Researcher: The target is bacterial uL22, a protein of the large ribosomal subunit. Its site combines a helical surface with an adjoining loop, and the design facing it is a 94-residue minibinder.

Target sequence: MDSRAVTRYISQSSRKIRKTLALVKGKNVDHALNILHFSKEKAATVIEKTLRSALSNLMQGEEGQDVSADSVTIKEAFVNGGPVQKRFRARAQGRAARIRRPSSHLTIVITDGKN

Starting binder: SPELVEEVEDTLDNLAKMRRRAEGVEGFPEELFKQFDEFDKRLKELKEMIEKEAGSYEELREKRFALWRETFRFLLKALKVVRKGRREARARHQ

Structure prediction before any mutation:
């Protein structure tokens, strides 16, 4: 059984997130959580949060095999670019601050080893 | 640290959700209900420690991580029993 979580509108570039995500793709979730917990990369926090959300979703499912913590692995993990924010805010003296902020969507799929 | 408190609260919510499902399972083991109570107590104590800053940020972050892992492993154990119990209940009523 697969379980999925998506974190949308992450204010970090997809390239930066992918760099950290490569450390945990395909790994056992326990191992991945250790890597993320001790990582100094800013992206590690959002990846861990998304992974924990996928685990919560796995536990909410009515269907599924018997699951041990040691058998849960990251099946897929990827980042897509999101919409560019087009918000315009006036600053002092009426100037608008036009900043293109990165917007990324992180998807993590975990499996209990029975795919 | 408000992010650590939020993470403990999310874990408490997951624990409570699983407990409610377990309460719906006929014959759910009393020993596992005791473990629900123990994890609930430990998580609430940790939340209080974080709110009072009873330790360095790093110490509290490590305690949160360790307790979350223990709780998660327990929740998977409980989930196995919940899923088995629901399958058996469905078989009895068909």
């Amino acid at each position: 059984m697969d379980s999925r979580a998506v974190t949308r509108y992450i204010s970090q570039s997809s390239r930066k997130i992918r760099k950290t995500l490569a450390l945990v793709k395909g790994k056992n979730v326990d191992h991945a959580l250790n890597i993320l917990h001790f990582s100094k990369e800013k992206a590690a926090t959002v990846i861990e949060k998304t992974l924990r959300s996928a685990l919560s979703n796995l536990m909410q499912g009515e269907e599924g095999q018997d699951v041990s913590a040691d058998s849960v692995t990251i099946k897929e993990a990827f980042v897509n670019g999101g919409p560019v924010q087009k918000r315009f805010r006036a600053r002092a003296q009426g100037r608008a601050a036009r900043i293109r902020r990165p917007s990324s969507h992180l998807t993590i799929v975990i499996t209990d080893g029975k795919n | 640290s408000p992010e650590l408190v939020e993470e403990v609260e999310d874990t408490l919510d997951n624990l409570a959700k699983m407990r409610r499902r377990a309460e719906g399972v006929e014959g759910f083991p009393e020993e596992l209900f005791k473990q629900f109570d123990e994890f609930d107590k430990r998580l609430k104590e940790l939340k209080e420690m974080i709110e009072k800053e009873a330790g360095s940020y790093e110490e509290l972050r490590e305690k949160r991580f360790a307790l979350w892992r223990e709780t998660f492993r327990f929740l998977l154990k409980a989930l196995k029993v919940v899923r088995k119990g629901r399958r058996e209940a469905r078989a009895r009523h068909q």

Modeller: All structures and binding effects here are predictions, not measurements. Binder helix 3 runs along the site, assisted by helix 1. Each mutant is compared with the template, the best design so far. Substitutions are always in the binder, and the residues they contact are the target's.

Researcher: What happens with Phe72Leu? This helix 3 phenylalanine rests against target Leu55 and Met59.

Modeller: The mutant is predicted to bind more weakly. Leucine reaches the same residues, so the contacts offer no clear explanation, though a smaller side chain may fill the space less well.

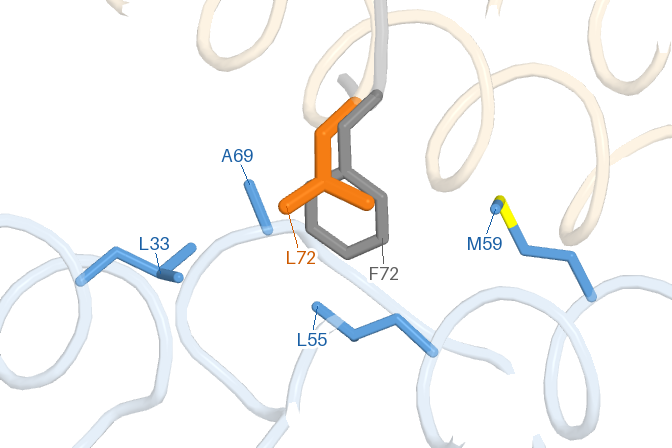
Phe72Leu, with the old side chain gray, the new one orange, and target Leu33, Leu55, Met59 and Ala69 blue. Throughout, dashed lines are the polar contacts of just the one model drawn; the text follows the consensus of the predictions, so the two can differ.

Researcher: One turn along, Leu76 lies against target Met59, Val67 and Ala69. What about Leu76His?

Modeller: It is predicted to impair binding severely. Histidine touches Met59, Val67 and Ser68 and hydrogen-bonds to the Val67 backbone, while binder Leu75 loses Met59 and binder Arg21 loses its salt bridge to Glu62. A polar ring probably suits this greasy patch poorly.

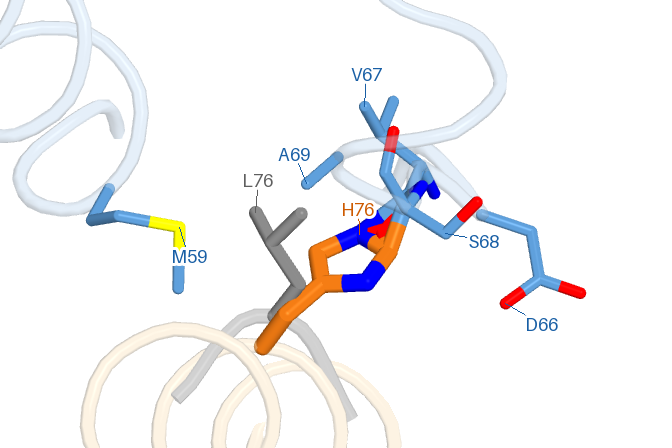
Leu76His beside target Met59, Val67, Ser68 and Ala69.

Researcher: And Glu7Arg/Arg21Glu/Leu79Arg? On helix 1, Glu7 pairs with target Arg52, and Arg21 with Glu62 and the backbone of Met59 and Gly61. Leu79, on helix 3, touches Met59.

Modeller: This mutant is predicted to bind far worse, and it has no reliable placement on the target. Two reversed charges and a new charge beside methionine could all contribute, but their effects cannot be separated.

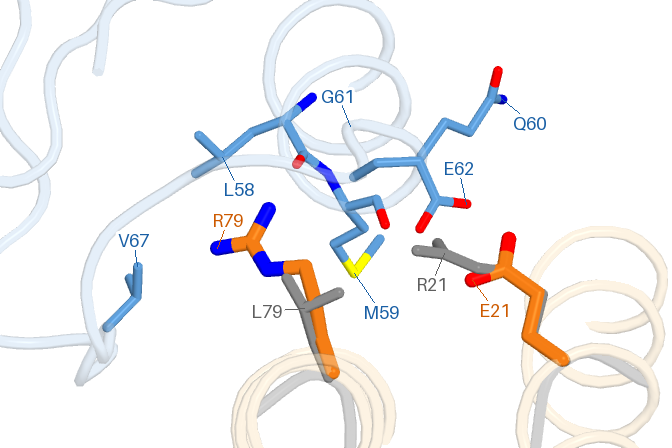
Leu79Arg and Arg21Glu laid onto the template's pose, near target Leu58, Met59 and Glu62.

Researcher: How does Met18Pro/Arg64Tyr/Arg83Tyr fare? Met18, on helix 1, grazes target Met59. On helix 3, Arg64 pairs with Glu48, and Arg83 hydrogen-bonds to the backbone of Leu58, Gly61, Glu63 and Gln65.

Modeller: The combination is predicted to diminish binding greatly, and the complex is too uncertain to describe. Proline may distort helix 1, and tyrosine cannot keep the Glu48 salt bridge, but no single substitution can be blamed.

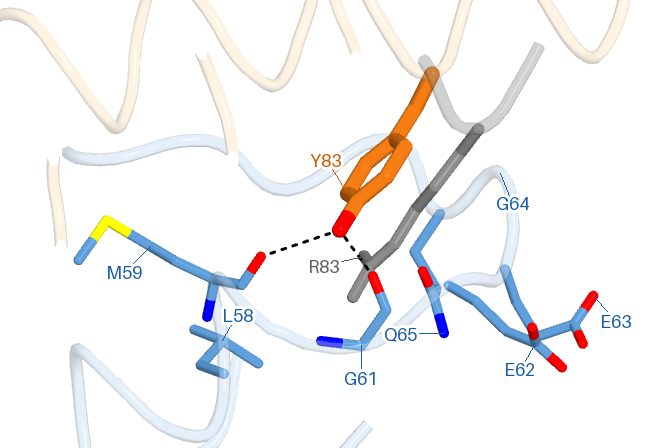
Arg83Tyr with target Leu58, Gly61, Glu63 and Gln65.

Researcher: What about Arg83Trp alone? Besides making those backbone bonds, the arginine leans on target Glu63 and Gly64.

Modeller: It is predicted to improve binding and becomes the template. Tryptophan keeps the Gly61 hydrogen bond and lies against Glu63, Gly64, Gln65 and Val67, while binder Arg87 gains a bond to the Gly64 backbone. Broad coverage of the loop seems to outweigh the losses, which include binder Arg21's salt bridge and binder Phe72's contact with Met59.

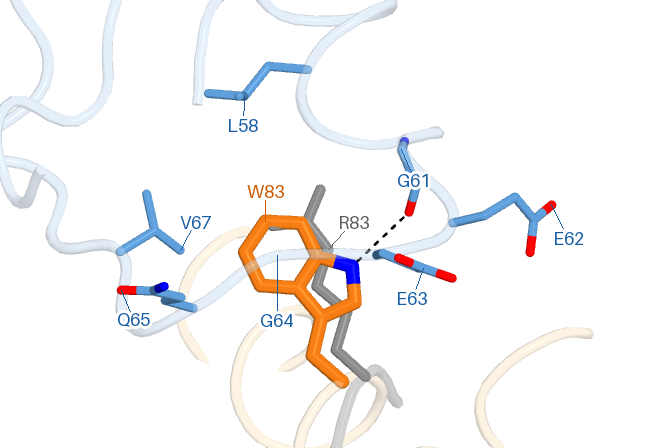
Arg83Trp among target Gly61, Glu63, Gly64, Gln65 and Val67.

Researcher: Binder Arg64 pairs with target Glu48 but also sits near the positive Arg52. What does Arg64Val do?

Modeller: It is predicted to impair binding. Valine makes no lasting target contact, and binder Leu76 loses Val67. The salt bridge is probably worth more than any relief from repulsion.

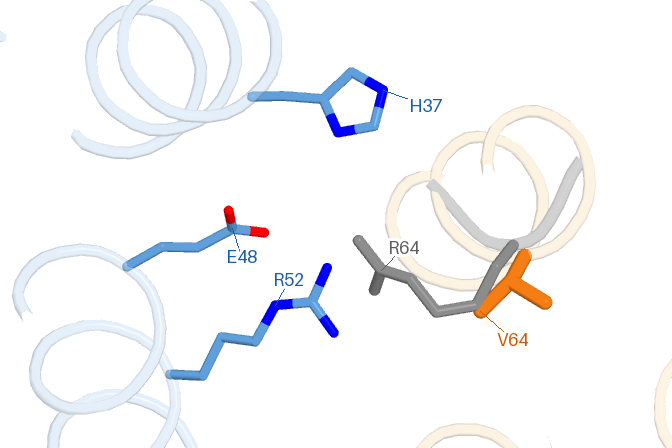
Arg64Val near target His37, Glu48 and Arg52.

Researcher: And Glu3Lys/Arg61Ala/Arg64His? Glu3, on helix 1, brushes target Thr45. On helix 3, Arg61 rests on His37 and bonds to its backbone, while Arg64 pairs with Glu48.

Modeller: That mutant is predicted to bind worse. Lys3 has no stable partner, Ala61 only grazes His37, and His64 just reaches Arg52. Losing the arginines' contacts is a plausible cause, though the share of each is unknown.

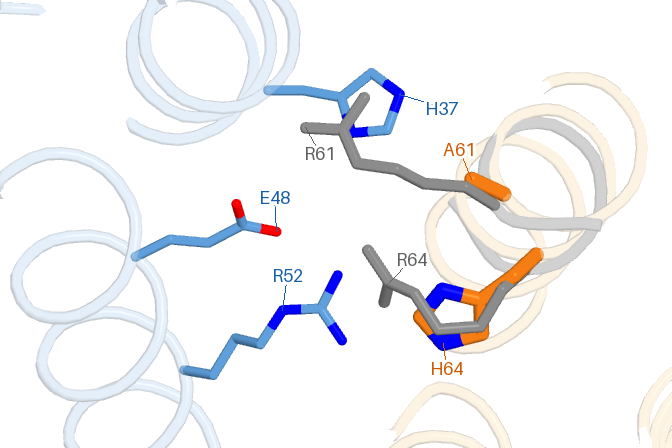
Arg64His and Arg61Ala with target His37, Glu48 and Arg52.

Researcher: What about Arg69Lys/Phe72Leu/Lys80Ser, all on helix 3? In the template, Arg69 pairs with target Asp30, Phe72 touches Leu55, and Lys80 touches Val67.

Modeller: Together they are predicted to boost binding, and all three join the template. Lys69 keeps Asp30 and hydrogen-bonds to Asn34, Leu72 keeps Leu55, and Ser80 meets Asp66 and bonds to the Val67 backbone. Binder Trp83 also settles against Gly61. Phe72Leu was unfavorable alone in the starting design, so the new hydrogen bonds may offset it, or it may cost less in this setting.

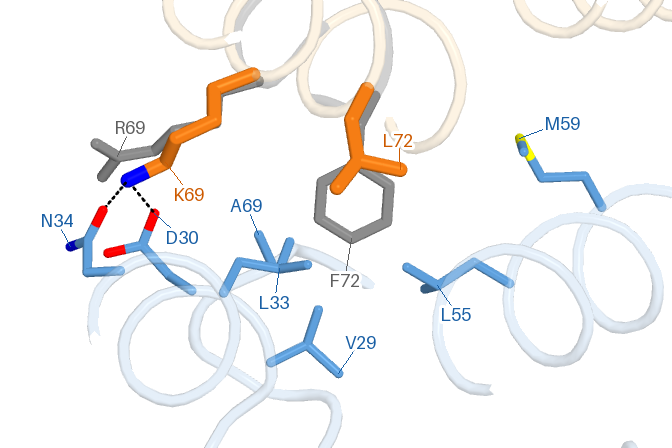
Phe72Leu and Arg69Lys near target Asp30, Asn34, Leu55 and Met59.

Researcher: Binder Trp83 now touches target Met1 as well as the loop. What does the reversal Trp83Arg do here?

Modeller: It is predicted to diminish binding, so tryptophan stays. Arginine bonds to the Glu63 and Gln65 backbone and forms a salt bridge with Asp112, but gives up Met1, Gly61 and Val67. This again suggests that the loop prefers a broad ring to extra polar contacts.

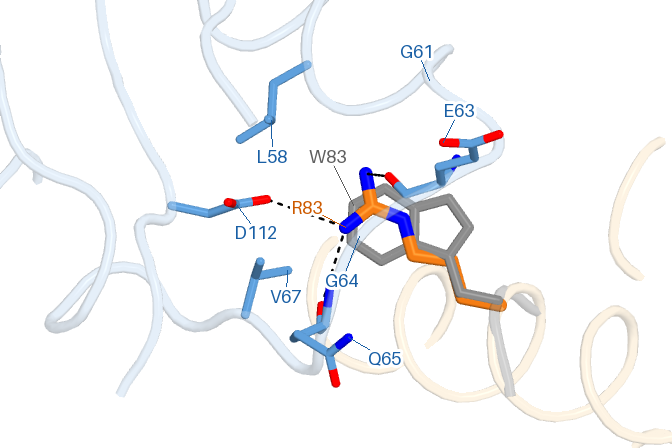
Trp83Arg with target Gly61, Glu63, Gln65, Val67 and Asp112.

Researcher: How about Asn14Thr/Arg61Glu/Phe65His? Asn14, on helix 1, hydrogen-bonds to target Ser56 and touches Met59. On helix 3, Arg61 holds His37, and Phe65 covers Leu33, Asn34 and His37.

Modeller: The mutant is predicted to bind much more weakly. Thr14 keeps only Met59, Glu61 has no consistent contact, and His65 touches and hydrogen-bonds to His37 alone. The losses probably add up.

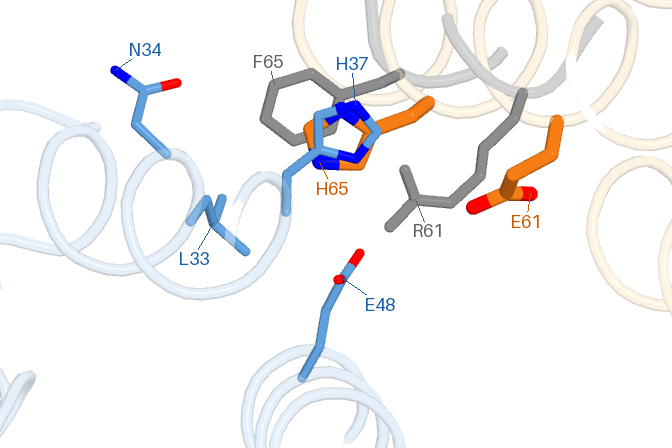
Phe65His and Arg61Glu beside target Leu33, Asn34, His37 and Glu48.

Researcher: Trp68, on helix 3, sits against target Leu33, Arg52 and Leu55. What follows from Trp68Tyr?

Modeller: This mutant is predicted to bind more tightly and becomes the template. Tyrosine keeps Leu33 and Arg52 but no longer reaches Leu55. The contacts do not explain the gain, although the smaller ring may fit more comfortably.

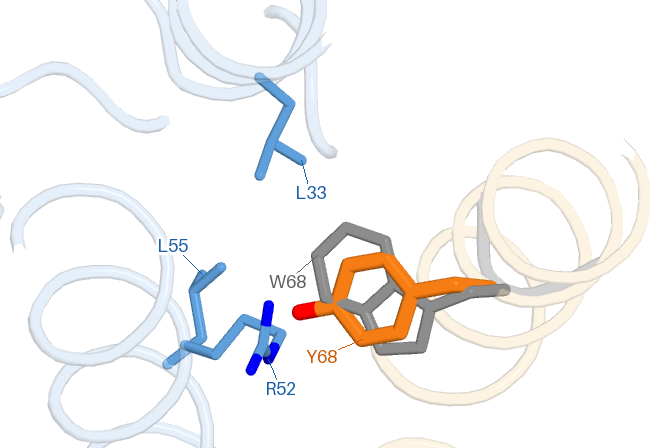
Trp68Tyr with target Leu33, Arg52 and Leu55.

Researcher: And Asn14Asp, where the asparagine hydrogen-bonds to target Ser56?

Modeller: Predicted binding is about the same, so the template stands. Aspartate keeps that bond and touches Met59. Either side chain can presumably accept a hydrogen bond from serine.

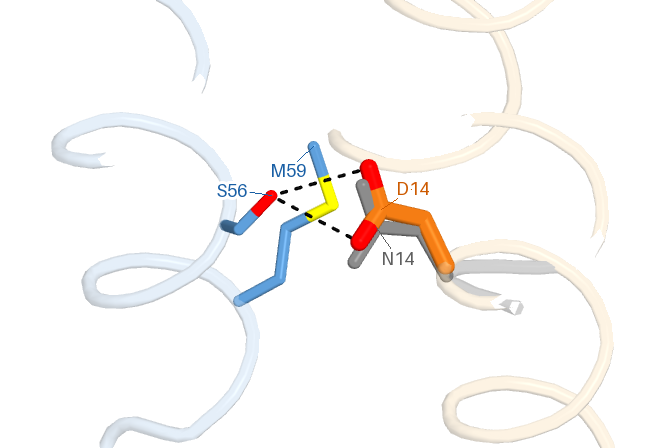
Asn14Asp beside target Ser56 and Met59.

Researcher: What does Arg61Tyr do, given the arginine's contact with target His37 and bond to its backbone?

Modeller: It is predicted to leave binding essentially unchanged and is not kept. Tyrosine loses the bond but still lies against His37, which suggests that a large side chain reaching the histidine is enough.

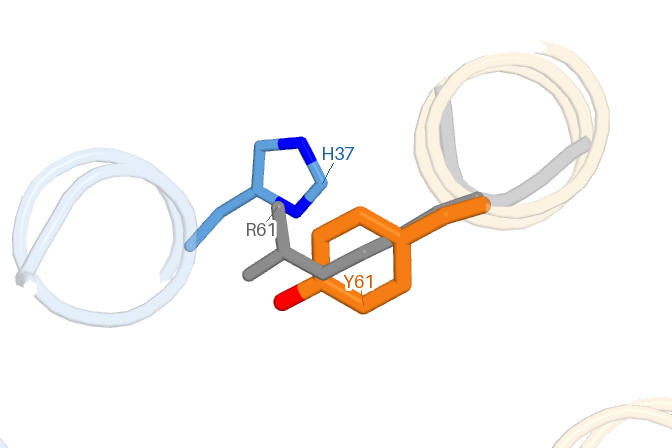
Arg61Tyr next to target His37.

Researcher: And Phe65Gln, replacing the ring over target Leu33, Asn34 and His37?

Modeller: The mutant is predicted to bind about as well, and phenylalanine stays. Glutamine touches His37 and hydrogen-bonds to Asn34 and the Leu33 backbone, so polar bonds may make up for the lost nonpolar contact.

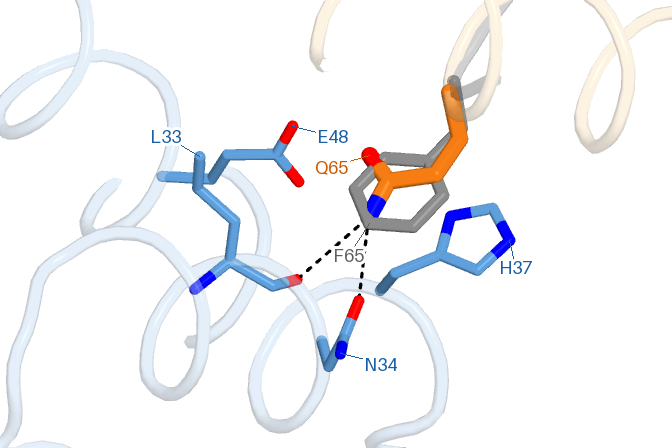
Phe65Gln with target Leu33, Asn34 and His37.

Researcher: Binder Glu7 forms a salt bridge with target Arg52. What about Glu7Lys?

Modeller: Little change in binding is predicted, and glutamate is retained. Lysine sits against the like-charged Arg52 but pairs with Glu48, while binder Asp10 takes over the bridge to Arg52. Swapping partners apparently absorbs the reversal.

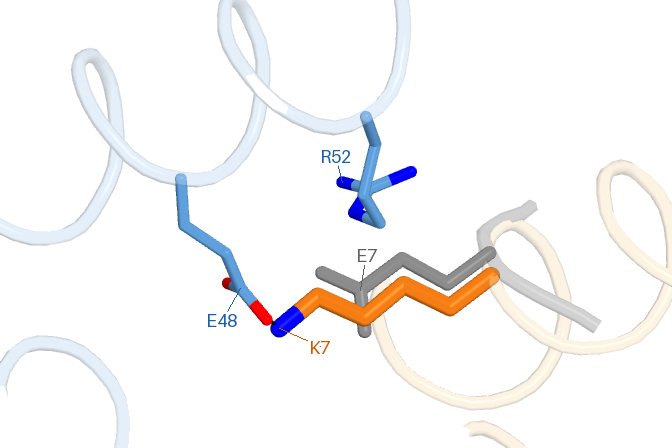
Glu7Lys near target Glu48 and Arg52.

Researcher: How does Lys69Leu fare? The lysine pairs with target Asp30 and hydrogen-bonds to Asn34.

Modeller: Predicted binding holds roughly level, so lysine remains. Leucine rests on Leu33 instead, and binder Arg73 loses target Ala69 and Asp70. The new hydrophobic contact may balance the losses.

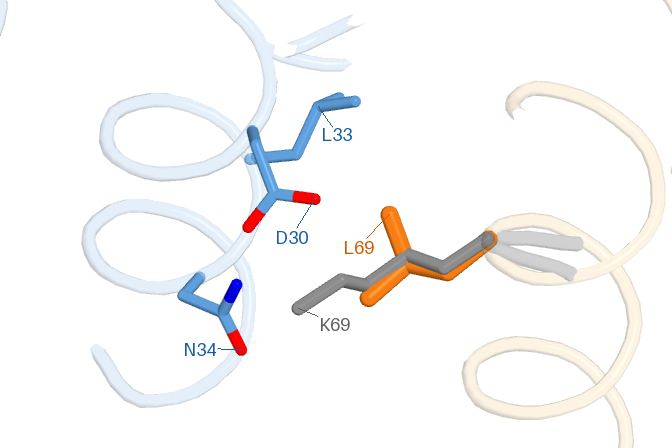
Lys69Leu beside target Asp30, Leu33 and Asn34.

Researcher: Binder Leu79 now touches target Leu58 and Met59. What about Leu79Ile?

Modeller: It makes no real difference to predicted binding and is not carried forward. Isoleucine keeps only Met59, while binder Leu76 gains Met59 and binder Arg21 bonds to the Gln60 backbone. These small shifts probably cancel out.

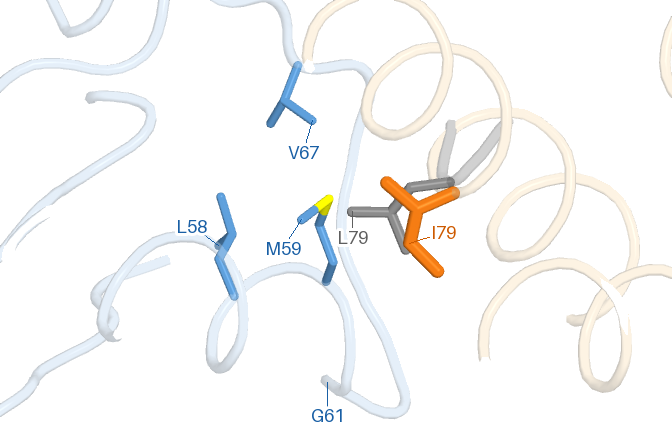
Leu79Ile with target Leu58, Met59, Gly61 and Val67.

Researcher: And Glu62Gln? The binder's Glu62, on helix 3, touches and hydrogen-bonds to target His37.

Modeller: Binding is predicted to stay much the same, and the template is unchanged. Glutamine makes both contacts, so the charge seems dispensable.

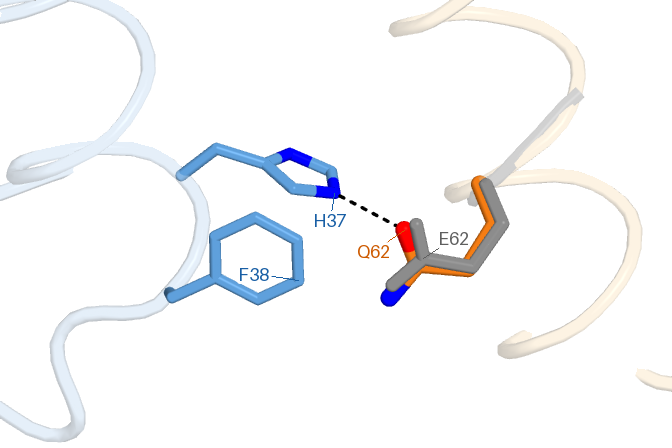
Glu62Gln near target His37 and Phe38.

Researcher: Which design is best overall?

Modeller: The one carrying Trp68Tyr/Arg69Lys/Phe72Leu/Lys80Ser/Arg83Trp. It is predicted to bind far better than the start, with a confidently modelled interface.

Final binder: SPELVEEVEDTLDNLAKMRRRAEGVEGFPEELFKQFDEFDKRLKELKEMIEKEAGSYEELREKRFALYKETLRFLLKALSVVWKGRREARARHQ

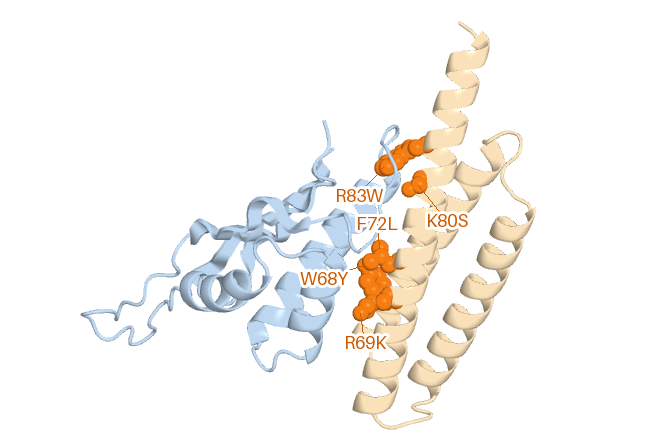
The final complex, with the target pale blue, the binder pale orange, and side chains that differ from the start as orange spheres.

Researcher: What does this target want from a binder?

Modeller: The predictions favor a helix with a nonpolar middle. Binder Tyr68 covers target Leu33 and Arg52, and binder leucines 72, 75, 76 and 79 cover the patch around target Leu55, Met59 and Val67. Size needs matching to place: tyrosine is preferred to tryptophan at binder position 68, while position 83 favors tryptophan over arginine against the loop. Binder Lys69, Leu72 and Ser80 are supported only as a set.

Around that core, the predictions favor binder Arg64 paired with target Glu48, and a large side chain at binder position 61 reaching target His37. Binder positions 7, 14, 62, 65 and 69 tolerate substitutions that keep or replace their contacts. The predictions argue against histidine at binder position 76, valine at 64, and combinations that strip several contacts at once. A helix proline or a charge facing target Met59 also warrants caution, though each appears only alongside other substitutions.